# Mutating a nanobody against a Xenorhabdus plasmid stabilization protein

The target is a plasmid stabilization protein from Xenorhabdus: MPDILIKYTETFRHSLREITSFLRAKELEPLPIIHKALDEFEHKVKFSPTCCQISPELAKLGVTSYRECNTHNGYRMIYSIDSYESSDVVIAHVILHQRQDIQALLFDRVITY

The starting nanobody, numbered sequentially along its chain: QVQLQESGGGLVQAGGSLRLSCAAAGRISSSGTMGWFRQAPGKEREFVGTMLLLIDDTYYADSVKGRFIISRDNAKNTVYLQMNSLKPEDTAVYYCAANPLYPGEVLANTYWGQGTQVTVSS

Nothing was assayed; all structures and effects on binding are model predictions.

## 1. Tyr102→Arg

The model suggests that Tyr102→Arg, in the binder's CDR3, leaves affinity about where it was. The tyrosine rests against target Pro32, whereas the arginine forms a salt bridge with target Asp39. The two interactions may be of similar value, and the starting design remains the current lead.

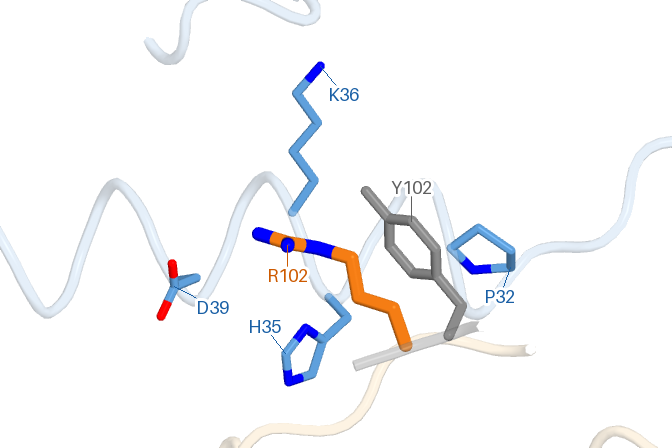
Tyr102→Arg near target Pro32, His35 and Asp39, with the old side chain in gray, the new one in orange and target residues in blue. Throughout, dashed lines are the polar contacts of just the one model drawn; the description keeps to bonds found in a majority of the models.

## 2. Ser31→Thr, Leu52→Gln and Ile55→Ala

This variant is predicted to perform far worse than the current lead, and cannot be placed reliably on the target. In the lead, CDR1 Ser31 touches target Tyr8 and hydrogen-bonds to Glu42. In CDR2, Leu52 lies against target Leu31 and Leu38, and Ile55 against Arg13, Leu16 and Arg17. Making one hydrophobic side chain polar and shortening another probably undermines this packing, though no single mutation can be blamed.

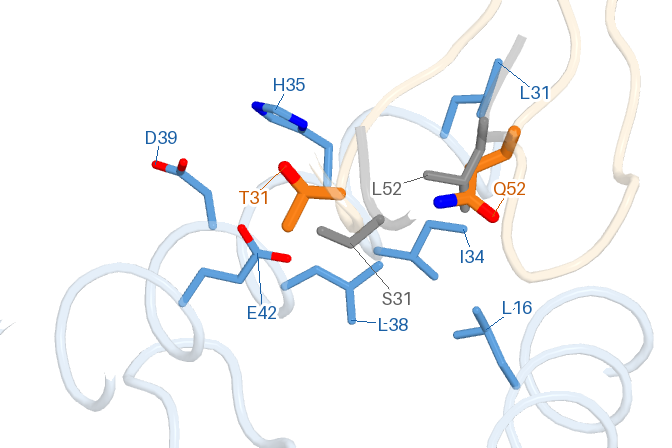
Leu52→Gln and Ser31→Thr, with target Leu31, Leu38 and Glu42.

## 3. Leu54→Glu and Tyr102→Phe

The binder bearing these mutations falls far below the current lead in predicted binding, with no dependable pose. CDR2 Leu54 normally nestles among target Tyr8, Phe12, Arg13 and Leu16, making a backbone hydrogen bond to Arg13. Burying a carboxylate in such greasy surroundings should be costly, even beside an arginine. That makes Glu54 a likelier culprit than the removal of a hydroxyl at binder position 102.

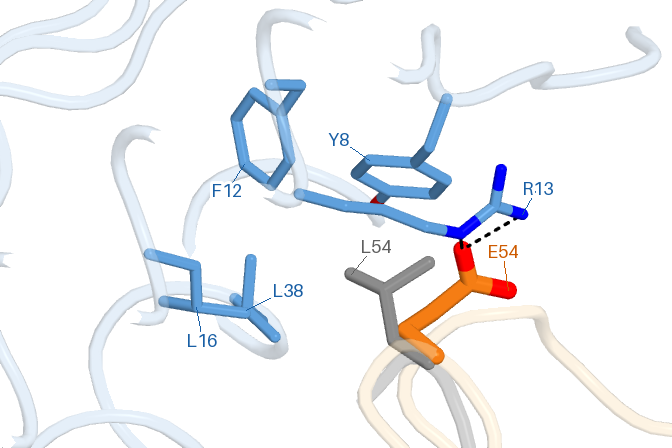
Leu54→Glu among target Tyr8, Phe12, Arg13 and Leu16.

## 4. Ser29→Arg, Leu54→Lys and Tyr102→Phe

Together, these mutations are a large setback for modelled binding, and the binder's placement is again uncertain. CDR1 Ser29 only grazes target Glu42, so it has little contact to lose. Lys54, however, would bring a charge into the hydrophobic site, next to the like charge of target Arg13. The site seems to dislike either sign, although neither substitution is tested alone.

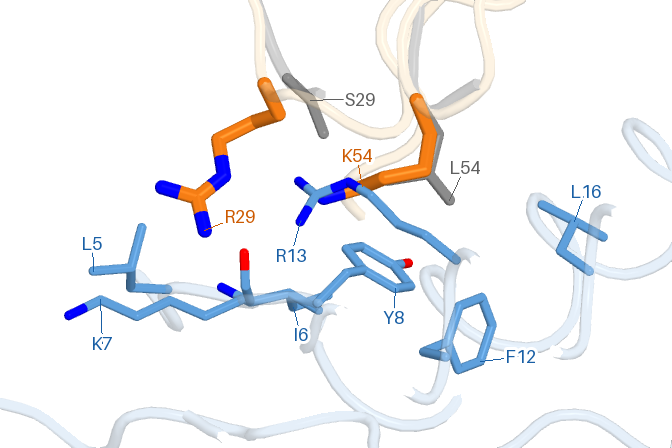
Leu54→Lys and Ser29→Arg laid onto the earlier design's pose, with target Tyr8, Phe12, Arg13 and Leu16.

## 5. Leu52→Trp and Leu107→Lys

Predicted affinity after these two mutations is reduced. Trp52 keeps the leucine's contacts with target Leu31 and Leu38 and also reaches Leu16 and Ile34. Elsewhere, though, binder Tyr59 comes away from target Pro32, and framework Lys65 loses its salt bridge to target Glu29. The bulky indole may shift the binder. CDR3 Lys107 could also contribute, finding no stable partner where the leucine brushed target Asp39.

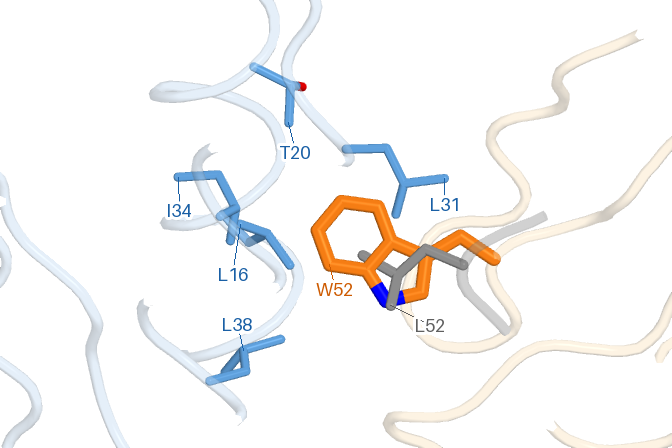
Leu52→Trp with target Leu16, Leu31, Ile34 and Leu38.

## 6. Ser30→Thr and Ile55→Val

The computed verdict on this pair is that it makes little difference. CDR1 Thr30 skims target Tyr8 just as the serine does. Val55 is a carbon shorter than isoleucine but still meets target Arg13, Leu16 and Arg17, so a compact, branched hydrocarbon appears sufficient there. The lead is unchanged.

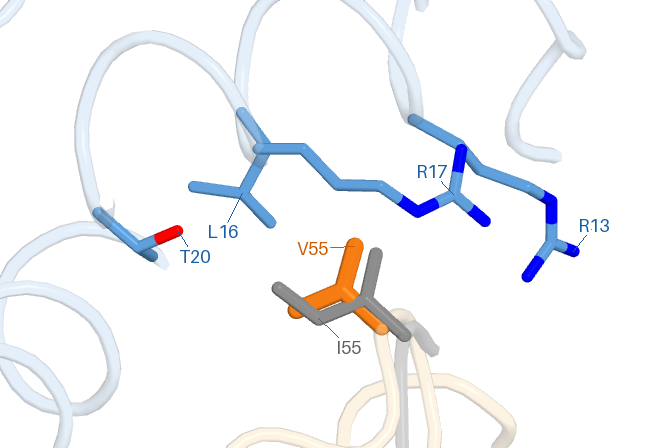
Ile55→Val against target Arg13, Leu16 and Arg17.

## 7. Asp57→Asn

The model suggests that Asp57→Asn leaves affinity roughly unchanged. Neutralizing this CDR2 residue removes its salt bridge with target Arg24, but the asparagine settles against target Leu31, and binder Leu52 picks up target Ile34. Either the new packing compensates or the ion pair is worth little. The lead keeps its aspartate.

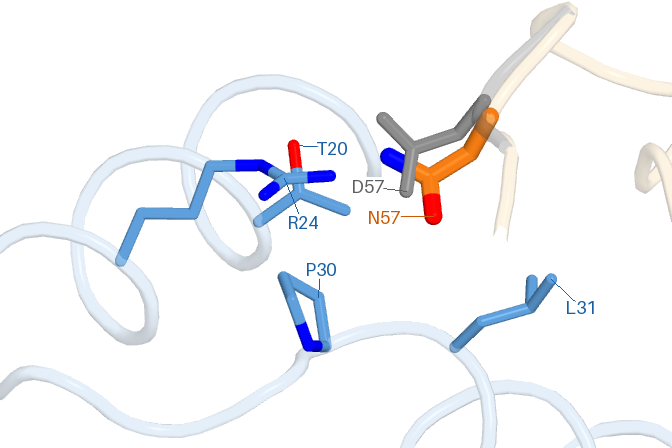
Asp57→Asn near target Arg24 and Leu31.

## 8. Ile55→Thr

The Ile55→Thr variant is expected to bind less well than the current lead. Threonine retains target Leu16 and Arg17 but lets go of Arg13, and binder Tyr59 loses target Pro32. The comparison with valine is useful, because the two have nearly the same shape, with a hydroxyl in place of a methyl. Polarity therefore looks like the problem: target Leu16 and the aliphatic stems of the arginines presumably prefer hydrocarbon.

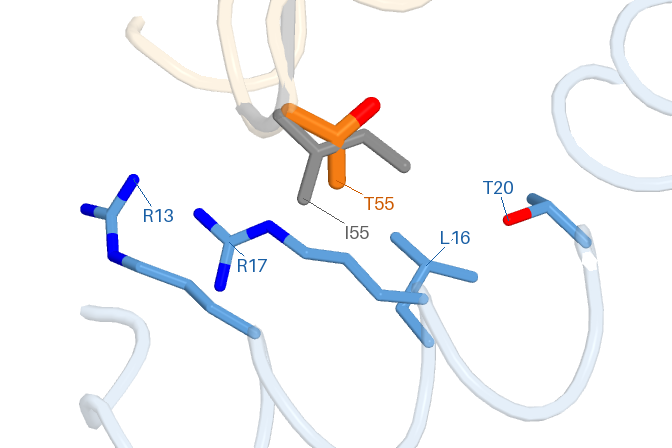
Ile55→Thr beside target Arg13, Leu16 and Arg17.

## 9. Ile55→Lys, Tyr102→Arg and Leu107→Ile

The binder carrying all three badly underperforms the current lead in the prediction, and its pose is unresolved. Arg102 is tolerated alone, and Ile107 is a conservative change at a position that scarcely reaches target Asp39. Suspicion falls on Lys55, which would replace hydrophobic packing with a positive charge between target Arg13 and Arg17.

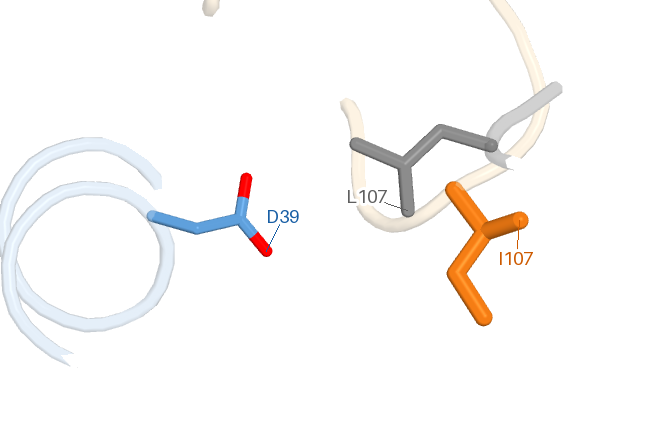
Leu107→Ile laid onto the earlier design's pose, with target Asp39.

## 10. Leu54→Gln

On its own, Leu54→Gln is a major setback for predicted binding. Glutamine still touches target Tyr8 and hydrogen-bonds to Arg13, but the packing with Phe12, Arg13 and Leu16 is gone. Binder Lys65 also loses target Glu29, and a new backbone hydrogen bond between binder Ser31 and target Glu42 does not make up the deficit. Since even a neutral amide does poorly, all three substitutions at position 54 are consistent with a need for hydrophobic burial.

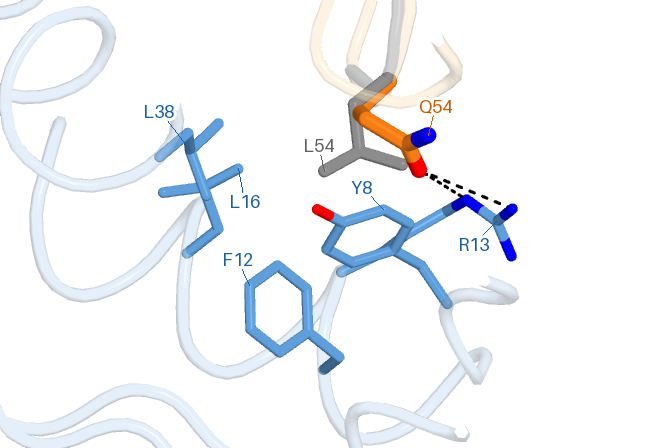
Leu54→Gln among target Tyr8, Phe12, Arg13 and Leu16.

## 11. Ser30→Asp and Tyr102→Phe

Modelled affinity after these mutations is improved, and the variant becomes the current lead. Where Ser30 hardly reaches target Tyr8, Asp30 forms a salt bridge with Arg13. Phe102 keeps target Pro32 and adds Leu31 and His35, perhaps because the ring settles more easily without its hydroxyl. Both changes are plausible gains, but their contributions cannot be separated. Phe102's presence here also supports the view that position 54 caused the trouble in variants 3 and 4.

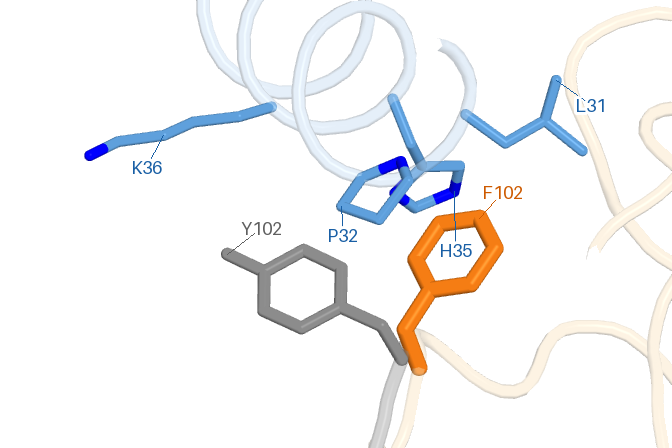
Tyr102→Phe against target Leu31, Pro32 and His35.

## 12. Thr58→Asp

The computed verdict on Thr58→Asp is detrimental. In the lead, this CDR2 residue makes a backbone hydrogen bond with target Arg24. Aspartate loses that bond and makes only glancing contact with target Arg24 and Leu31. An acid near an arginine does not guarantee a salt bridge, and here it may disturb the local backbone geometry. Thr58 stays.

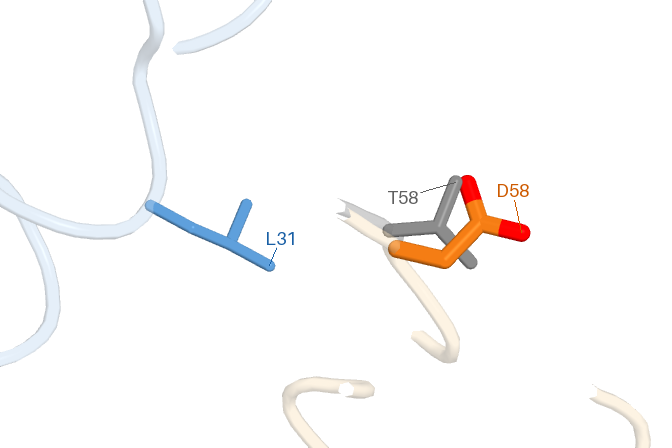
Thr58→Asp near target Leu31.

## 13. Asp30→Glu, Ile55→Met and Leu101→Trp

The model suggests that this combination lowers affinity. Glu30 preserves the salt bridge to target Arg13 and adds packing with Tyr8. CDR3 Trp101 leans on target Asp39, whereas the leucine just brushes His35, and binder Thr33 gains contact with that histidine. Met55 keeps target Leu16 and Arg17 but trades Arg13 for Thr20. That loss of Arg13 echoes Thr55 and may matter, but the contacts do not clearly explain the decline.

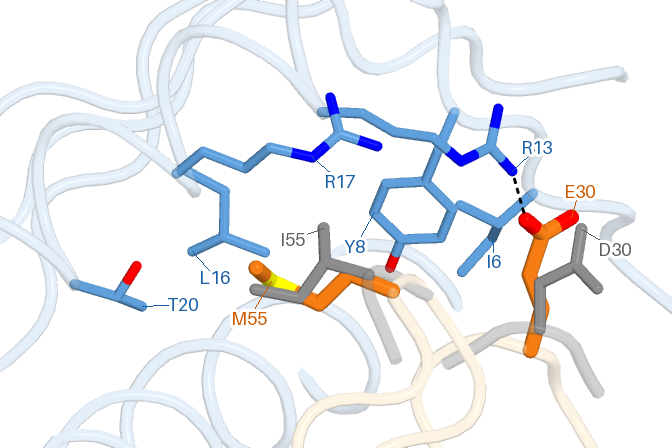
Ile55→Met and Asp30→Glu, with target Tyr8, Arg13, Leu16, Arg17 and Thr20.

## 14. Tyr59→Met

The Tyr59→Met variant is predicted to perform better than the current lead, and replaces it. At this CDR2 position, both side chains lie against target Glu29, a loop residue, and the helical Leu31 and Pro32. A flexible methionine might fit that surface more closely than a rigid ring, but the unchanged partners leave the reason open.

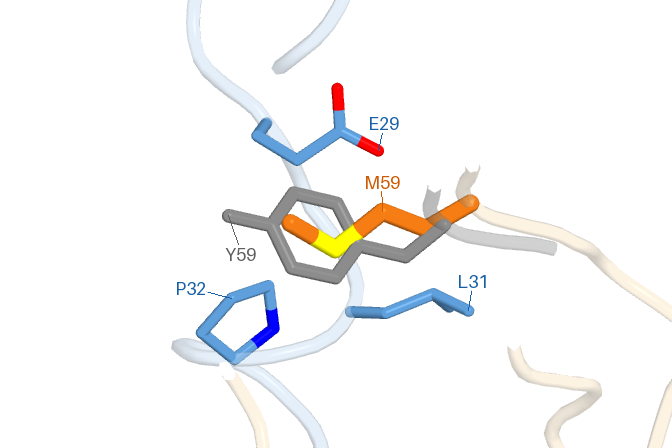
Tyr59→Met against target Glu29, Leu31 and Pro32.

## 15. Asp30→Asn, Ile55→Lys and Met59→Ile

The binder bearing these mutations trails the current lead by a wide margin in predicted binding, and no trustworthy pose emerges. Asn30 cannot form the salt bridge with target Arg13, and Ile59 puts a branched side chain where methionine covers target Glu29, Leu31 and Pro32. Lys55 is shared with the similarly poor variant 9, which strengthens the case against a cation beside the target's arginines without proving it.

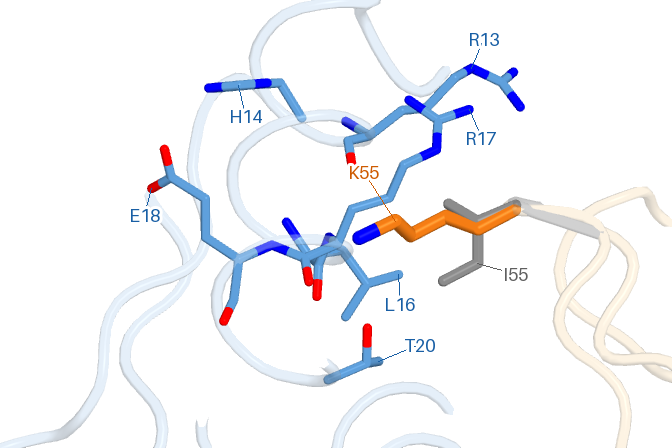
Ile55→Lys laid onto the earlier design's pose, with target Arg13, Leu16 and Arg17.

## 16. Thr50→Leu, Asn99→Gly and Leu107→Gly

Introduced together, these mutations improve predicted binding and are carried forward. CDR2 position 50 only grazes target Leu31 before and after, and CDR3 positions 99 and 107 hold no lasting target contact in either design. The differences lie elsewhere: binder Glu105 now packs against target His35 and hydrogen-bonds to it, while binder Met59 gives up target Glu29. The glycines may let CDR3 bend toward the histidine, but none of the three mutations is isolated.

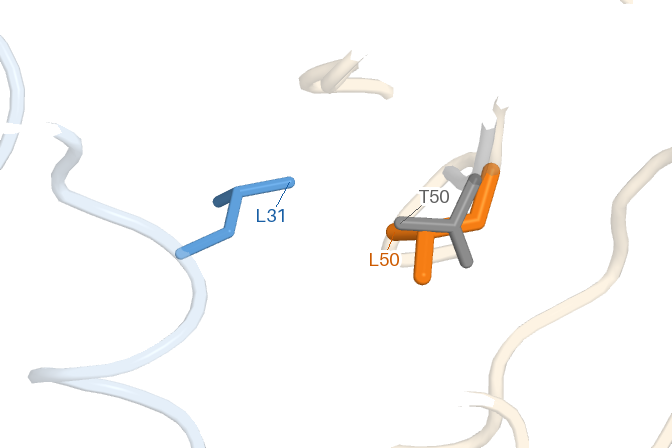
Thr50→Leu near target Leu31.

## What the target wants from a binder

Variant 16 is the best design overall, with a confidently modelled interface and far better predicted binding than the start. It carries Ser30→Asp, Thr50→Leu, Tyr59→Met, Asn99→Gly, Tyr102→Phe and Leu107→Gly.

Its sequence: QVQLQESGGGLVQAGGSLRLSCAAAGRISDSGTMGWFRQAPGKEREFVGLMLLLIDDTMYADSVKGRFIISRDNAKNTVYLQMNSLKPEDTAVYYCAAGPLFPGEVGANTYWGQGTQVTVSS

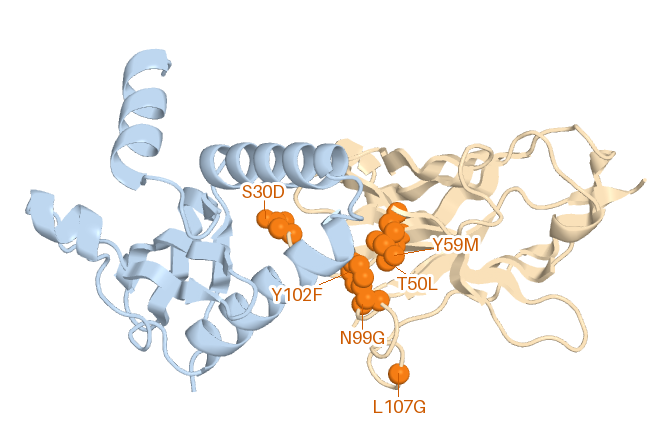
The final complex, with the target in pale blue, the binder in pale orange and side chains that differ from the start as orange spheres.

The predictions favor a hydrophobic CDR2 set against a largely helical target surface. Binder Leu54 has the clearest case, filling the site formed by target Tyr8, Phe12, Arg13, Leu16 and Leu38. Position 55 suits isoleucine or valine, covering target Arg13, Leu16 and Arg17. Leucine is the best-supported choice at 52, against target Leu31 and Ile34. Nearby, the model prefers methionine at 59 over target Leu31 and Pro32, and the best design has phenylalanine at 102 spanning those residues and His35.

Polar contacts surround this core. Binder Asp30 pairs with target Arg13, Ser31 with Glu42, Lys65 with Glu29, and Glu105 with His35, though none is tested in isolation. Target Arg24 engages binder Thr58 and Asp57; the threonine seems worth keeping, while the charge at 57 appears dispensable.

The predictions argue most strongly against polar or charged side chains at binder positions 54 and 55. They also disfavor aspartate at 58 and, less certainly, glutamine or tryptophan at 52. Extra contacts, whether from larger side chains or new salt bridges, do not reliably raise predicted affinity, so the hydrophobic fit of CDR2 is the first thing to preserve.